A tryptophan on one of the target's strands, with a valine, a proline and tyrosines for company, gives this site a greasy, aromatic patch, while arginines and a flexible-looking N-terminal stretch make other parts of it polar. The target is a phage head completion protein from Kocuria, possibly just one domain of it, and the binder is a nanobody.

Target sequence: MSLRSAPRHTVTVTTVQRVPDGMGGYEDVEQPPVTRRCNVYPLSATERYELGLQAVTTYQVFDHEQQVDPGAGPWPGGNHTRITWDGRTFQQEGEPMVHTMSRRTSHQRIVMTALAAKAR

Starting nanobody: QVQLVESGGGLVQSGDSLRLSCTASGRDVGLMPKGWYRQAPGKRRELVADISFFGSTDYADSVKGRFTISRDNTKDTVYLQMNSLKPEDTAVYYCNAWDPHEERDYWGKGTQVTVSS

Predicted complex (target, then binder):
Amino acid sequence: MSLRSAPRHTVTVTTVQRVPDGMGGYEDVEQPPVTRRCNVYPLSATERYELGLQAVTTYQVFDHEQQVDPGAGPWPGGNHTRITWDGRTFQQEGEPMVHTMSRRTSHQRIVMTALAAKAR
Amino acid sequence: QVQLVESGGGLVQSGDSLRLSCTASGRDVGLMPKGWYRQAPGKRRELVADISFFGSTDYADSVKGRFTISRDNTKDTVYLQMNSLKPEDTAVYYCNAWDPHEERDYWGKGTQVTVSS
């Protein structure tokens, strides 16, 4: 198994549910974190420019949890999701992307940007 | 556009050491995971070792403890140090780079390693 098909990393995913506050507004409630087995890669300079993310540390996550555990659901997070990896905190950028064509079956690809994390 | 050039192969005796080098050129090659594969005649190409952008390594069981992969990001070069070589290690060794953005492999032309008993 190569680095691109066997998961070498684990991320923790914390989603946020917006719930009514009872006064016509909303509050954000963090959900319990879940773990996903995955591979993390840097995002290319070209892709960062295309997404407008040139000034921030950006990685992509290839979520392999469903390959390891076929009973697992898809990636749980969306645009307002926090991801923890290697002691650092990231924000998910946009929606997960479904893999279209490759030697791989299927996986979701997630872009994440560093928040106030320190380099290791 | 991406090019991988291997060097360092040759004919050696059992028990010898040999160091392979692979120099990568092209856009974003420094970000790509890199690896060494080998192919003996009549056999499938097999993974020998790989190394991620973050420095994480993995090895085939048959080479653990004898081979070491490393990378020098300032030169876009990946190395394979091969110690305690055996005749079973005889193969063409190929450098690989994998582009996560395109989900595409790039291969070098290979370098022959021959280990005589």

The structures here are all computed, and every effect on binding is read from those models, with nothing measured. Residues are numbered straight along each chain, without an antibody numbering scheme. Each variant is built on, and compared with, the best design so far, which I call the template.

D50V+P100S is predicted to weaken binding greatly. In the template, Asp50 of CDR2 forms a salt bridge with target Arg8, and Pro100 of CDR3 rests against target Tyr41. Valine has no charge to offer, and serine gives up proline's rigid, nonpolar ring. The variant has no reliable docked structure, so either loss could be responsible. Both swaps are dropped.

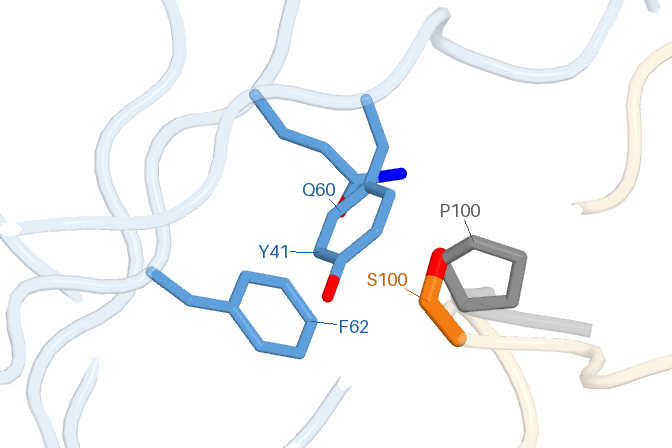
P100S laid onto the template's pose near target Tyr41, Gln60 and Phe62, with the old side chain gray, the new one orange and target residues blue. In every panel, a dashed line is a polar contact in that particular model; the text follows the consensus of the predictions, so the two can differ.

With T57A+H101N, predicted affinity rises. Position 57 in CDR2 only grazes target Arg8, as either threonine or alanine. In CDR3, His101 leans on target Glu47 and hydrogen bonds to it, whereas Asn101 bonds to target Gln60 and, through a backbone hydrogen bond, to target His99. The smaller amide may fit this spot better, though the swaps are not tested apart. Both enter the template.

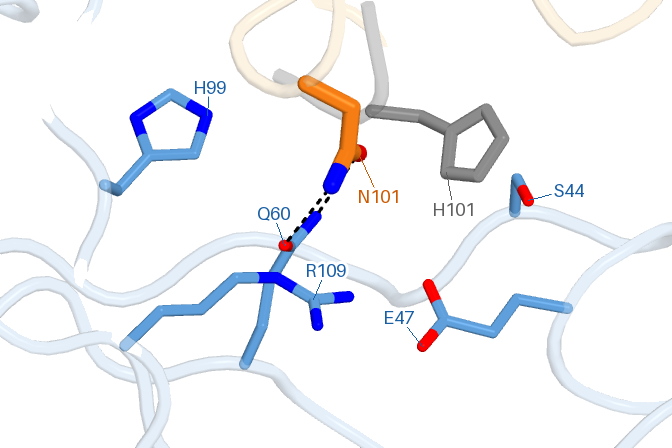
H101N with target Ser44, Glu47, Gln60, His99 and Arg109.

F54L is expected to hurt badly. Phe54 of CDR2 nestles among target Val40, Tyr41, Pro42, Tyr59 and Trp85, and with leucine there the model cannot place the nanobody with confidence. Leucine is hydrophobic too, so the patch probably needs the size and flat face of the ring. Phe54 stays.

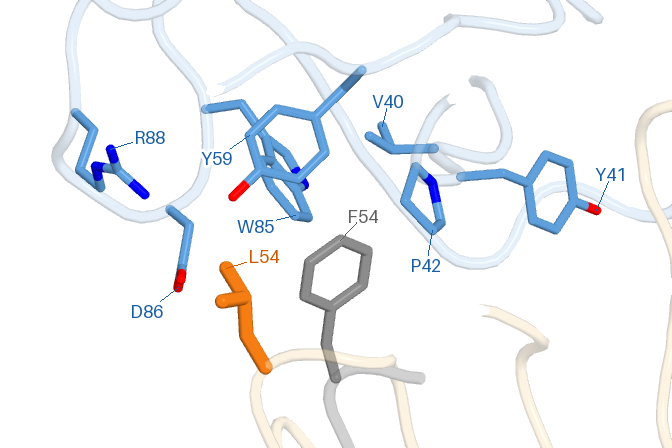
F54L among target Val40, Tyr41, Pro42, Tyr59, Trp85, Asp86 and Arg88.

D50L+E103Q is expected to be a much weaker binder. Binder Asp50 now lies against target Leu3 as well as pairing with Arg8, while Glu103 of CDR3 touches target Met101 and Thr105 and hydrogen bonds to the latter. Both swaps remove a negative charge, and no trustworthy complex emerges. Suspicion falls on the Arg8 salt bridge again, but Asp50 has not been changed alone. The template is unchanged.

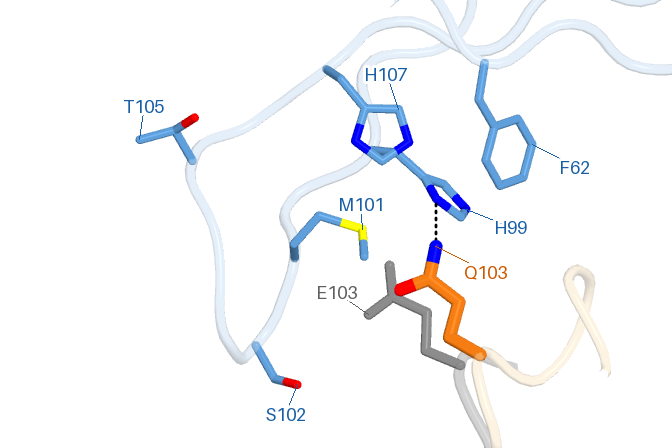
E103Q beside target Phe62, His99, Met101, Ser102, Thr105 and His107.

For D28T+P100L, predicted affinity falls sharply. Asp28 of CDR1 sits on target Ser44 and hydrogen bonds to the backbone of Ala45, a typical job for aspartate near the start of a helix. Binder Pro100 lies against target Tyr41 and Phe62. Threonine may not reproduce that bond, and leucine cannot brace a loop as proline does, but the docking is too uncertain to tell. Neither swap is kept.

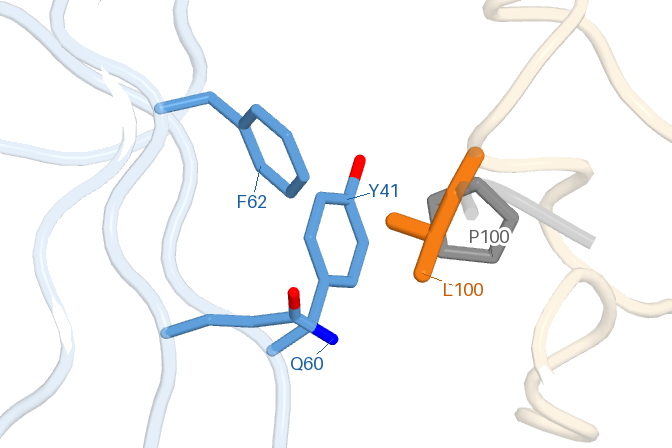
P100L next to target Tyr41, Gln60 and Phe62.

N101T+D105N is predicted to weaken binding. In CDR3, Thr101 keeps asparagine's bonds to target Gln60 and His99, but Asn105 reduces the salt bridge with target Arg4 to an ordinary hydrogen bond. The lost charge pairing is the likelier cause, judging from the contacts. A new backbone hydrogen bond between binder Ser56 and target Arg8 does not make up the difference, and the template stands.

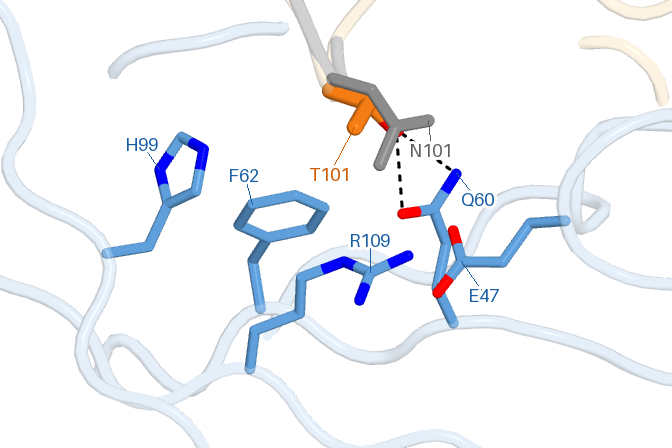
N101T with target Glu47, Gln60, Phe62, His99 and Arg109.

Predicted affinity decreases steeply with F53V+W98R. Phe53 of CDR2 covers target Pro42, and Trp98 of CDR3 lies against target Arg4. Valine shrinks the first contact, while arginine replaces a ring well suited to a cation with another positive charge. Either could explain why no convincing complex forms in the model. Both aromatics stay.

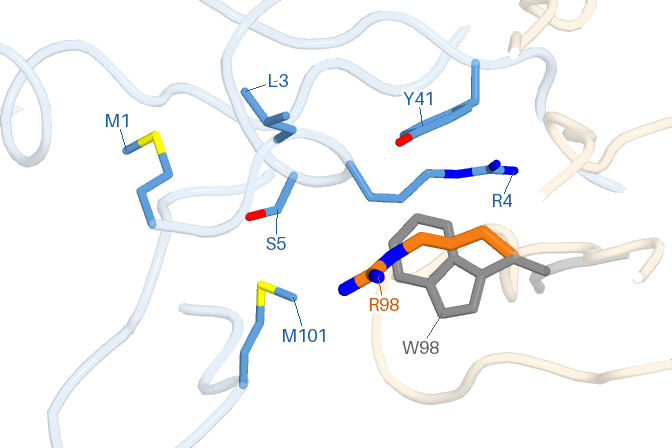
W98R near target Met1, Leu3, Arg4, Ser5, Tyr41 and Met101.

N101Y leaves predicted affinity about the same. The binder's Tyr101 gives up the hydrogen bond to target Gln60, keeps the backbone bond to His99, and spreads its ring against Phe62, His99 and Arg109. Binder Glu103 also picks up a bond to the backbone of target Ser102. It looks like an even trade of polar contact for packing, so small size is no requirement here. The template keeps Asn101.

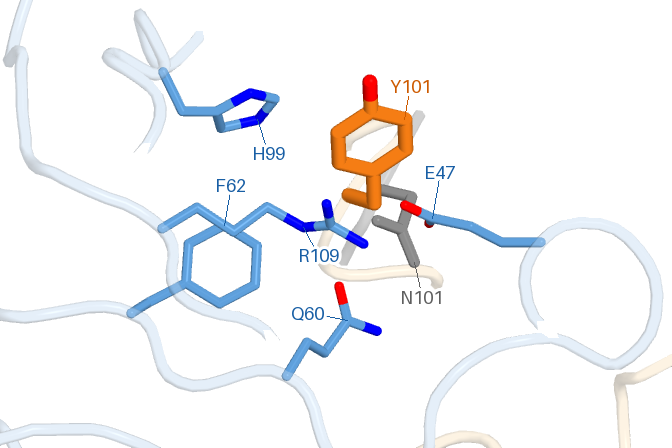
N101Y with target Glu47, Gln60, Phe62, His99 and Arg109.

S56A+R104E is expected to help. In CDR2, Ser56 brushes target Arg8 and Ala56 brushes Leu3 and His9 instead; position 104 in CDR3 has no lasting target contact either way. The gains appear elsewhere, as framework Leu47 meets target Ser2 and binder Asp50 bonds to the backbone of target Leu3. A more negative binder may suit this arginine-bearing site, but the contacts do not reveal which swap matters. Both are carried forward.

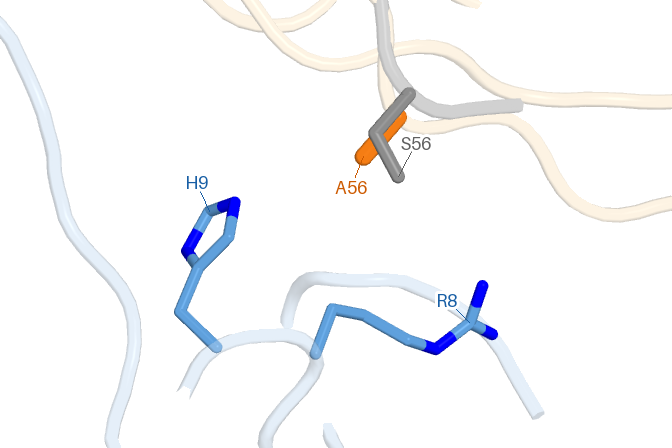
S56A beside target Arg8 and His9.

F54H is predicted to weaken binding severely. Histidine puts a flat ring where binder Phe54 meets target Val40, Tyr41, Pro42, Tyr59 and Trp85, yet the variant has no dependable pose. That ring is smaller and more polar, which suggests that flatness alone does not satisfy the patch. Phe54 is retained.

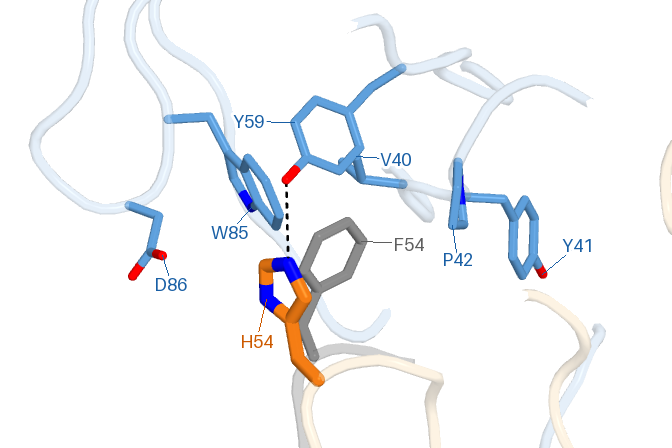
F54H among target Val40, Tyr41, Pro42, Tyr59, Trp85 and Asp86.

With D58E, predicted affinity decreases. This CDR2 residue lies against target Arg8 and forms a salt bridge with it in both versions. However, binder Leu47 loses touch with target Ser2, and binder Phe54 with target Tyr41. The extra methylene may nudge the nanobody out of its best seating even though the charge is conserved. Asp58 stays.

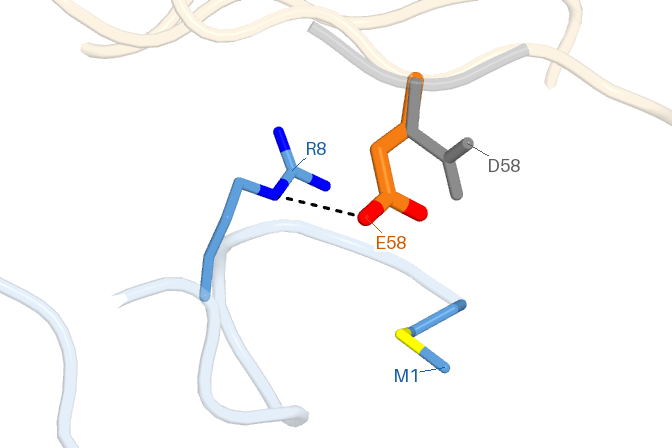
D58E with target Met1 and Arg8.

I51L+F54I is expected to be a far weaker binder. Ile51 of CDR2 hardly reaches target Leu3, whereas binder Phe54 occupies the patch around target Trp85. No credible docking remains. The branched isoleucine at 54 is the obvious suspect, given the other swaps there, although Leu51 could also disturb the loop. Both are discarded.

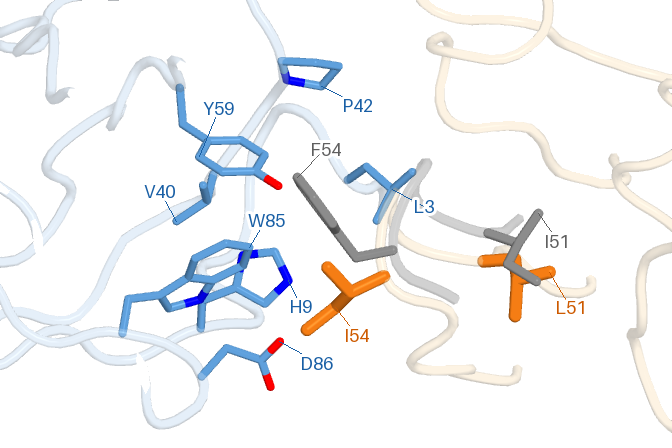
I51L+F54I near target Leu3, His9, Val40, Pro42, Tyr59, Trp85 and Asp86.

S52D is predicted to strengthen binding greatly. Ser52 of CDR2 only skims target Leu3 and His9, while Asp52 settles against Leu3 and hydrogen bonds to His9. Binder Asp50 gains a backbone hydrogen bond with target Arg8, though binder Asp58 stops packing on that arginine. The longer, charged side chain apparently bridges a gap that serine leaves open. This single swap joins the template.

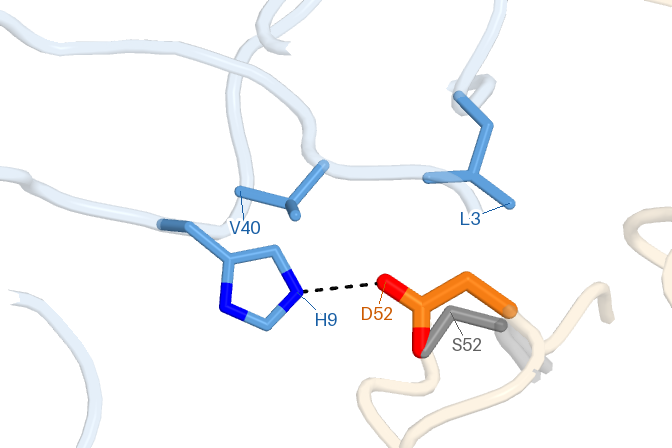
S52D with target Leu3, His9 and Val40.

On this updated template, F54L is expected to hurt a great deal. The nanobody docks in a shifted position, with its Leu54 touching only Trp85 of the target patch. Binder Phe53 reaches target Tyr59, and binder Trp98 reaches target Tyr41 and Phe62. Meanwhile, binder Asp28, Pro33 and Tyr37 lose their contacts with target Ala45, Leu3 and Arg4, respectively. The phenyl ring seems to set the position of the whole interface, and it stays.

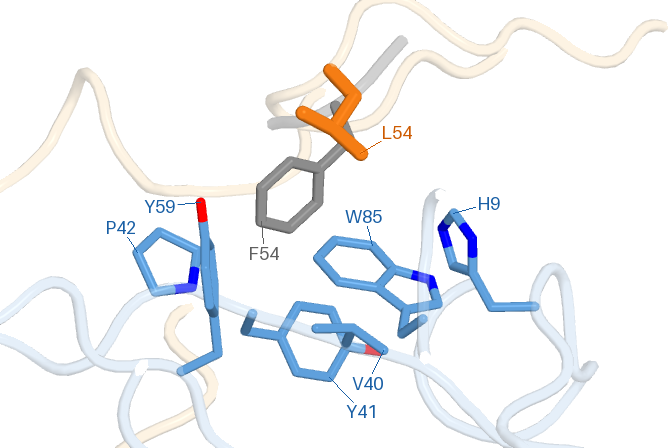
F54L among target His9, Val40, Tyr41, Pro42, Tyr59 and Trp85.

Predicted affinity falls with N96R. Asn96 of CDR3 hydrogen bonds to target Arg4, and arginine puts a like charge beside it instead. Framework Tyr37 also loses its bond to Arg4, and binder Asp58 its bond to the backbone of target Met1. Repulsion probably unsettles the target's N-terminal stretch, outweighing a new contact between binder Trp98 and target Leu3. The template keeps Asn96.

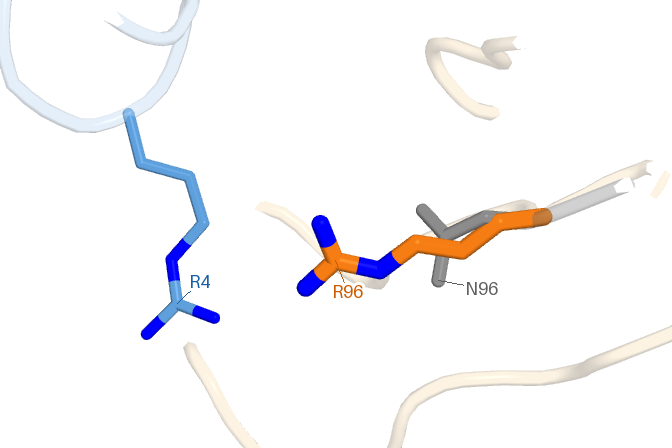
N96R beside target Arg4.

L31I makes essentially no difference to predicted affinity. Either side chain at this CDR1 position rests on target Pro42, so the contact appears indifferent to where the branch falls. Leu31 remains.

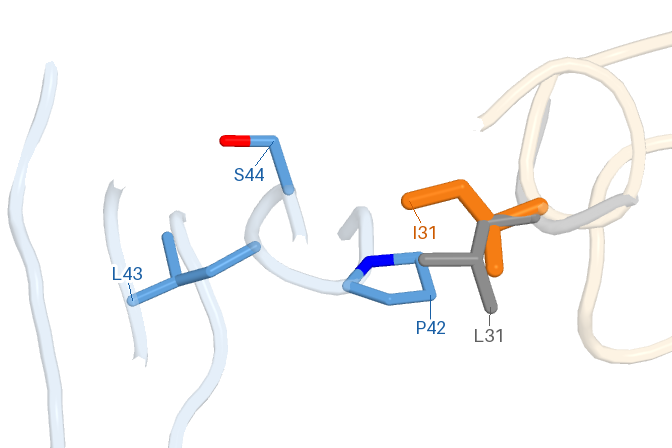
L31I near target Pro42, Leu43 and Ser44.

The best design overall is S52D+S56A+T57A+H101N+R104E. Its interface is modelled with confidence, and it is expected to be a much stronger binder than the starting nanobody.

Final nanobody: QVQLVESGGGLVQSGDSLRLSCTASGRDVGLMPKGWYRQAPGKRRELVADIDFFGAADYADSVKGRFTISRDNTKDTVYLQMNSLKPEDTAVYYCNAWDPNEEEDYWGKGTQVTVSS

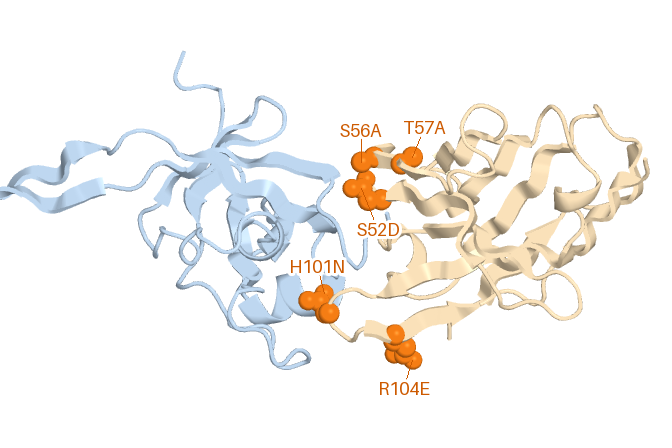
The whole final complex, with the target pale blue, the binder pale orange and side chains that differ from the start as orange spheres.

The predictions favor a large, nonpolar aromatic ring in the target's Val40, Tyr41, Pro42, Tyr59 and Trp85 patch. Phenylalanine at binder position 54 supplies it, and leucine and histidine are poor substitutes, as isoleucine probably is. Binder Phe53 and Pro100 add packing on target Pro42, Tyr41 and Phe62 and are best left alone, although they were changed only in pairs with other positions.

Along the target's N-terminal stretch, the models favor short acids and hydrogen-bond partners. Binder Asp52 at target His9 and Leu3 is the clearest gain, and aspartate beats glutamate at 58. Binder Asp50 pairs with target Arg8, while binder Asp105, Asn96, Tyr37 and Trp98 surround target Arg4. Binder positions 31 and 101 are more forgiving, taking leucine or isoleucine and asparagine or tyrosine, respectively. The things to avoid are a positive charge next to target Arg4, neutralizing the acids that face the target's arginines, and shrinking the ring at binder position 54.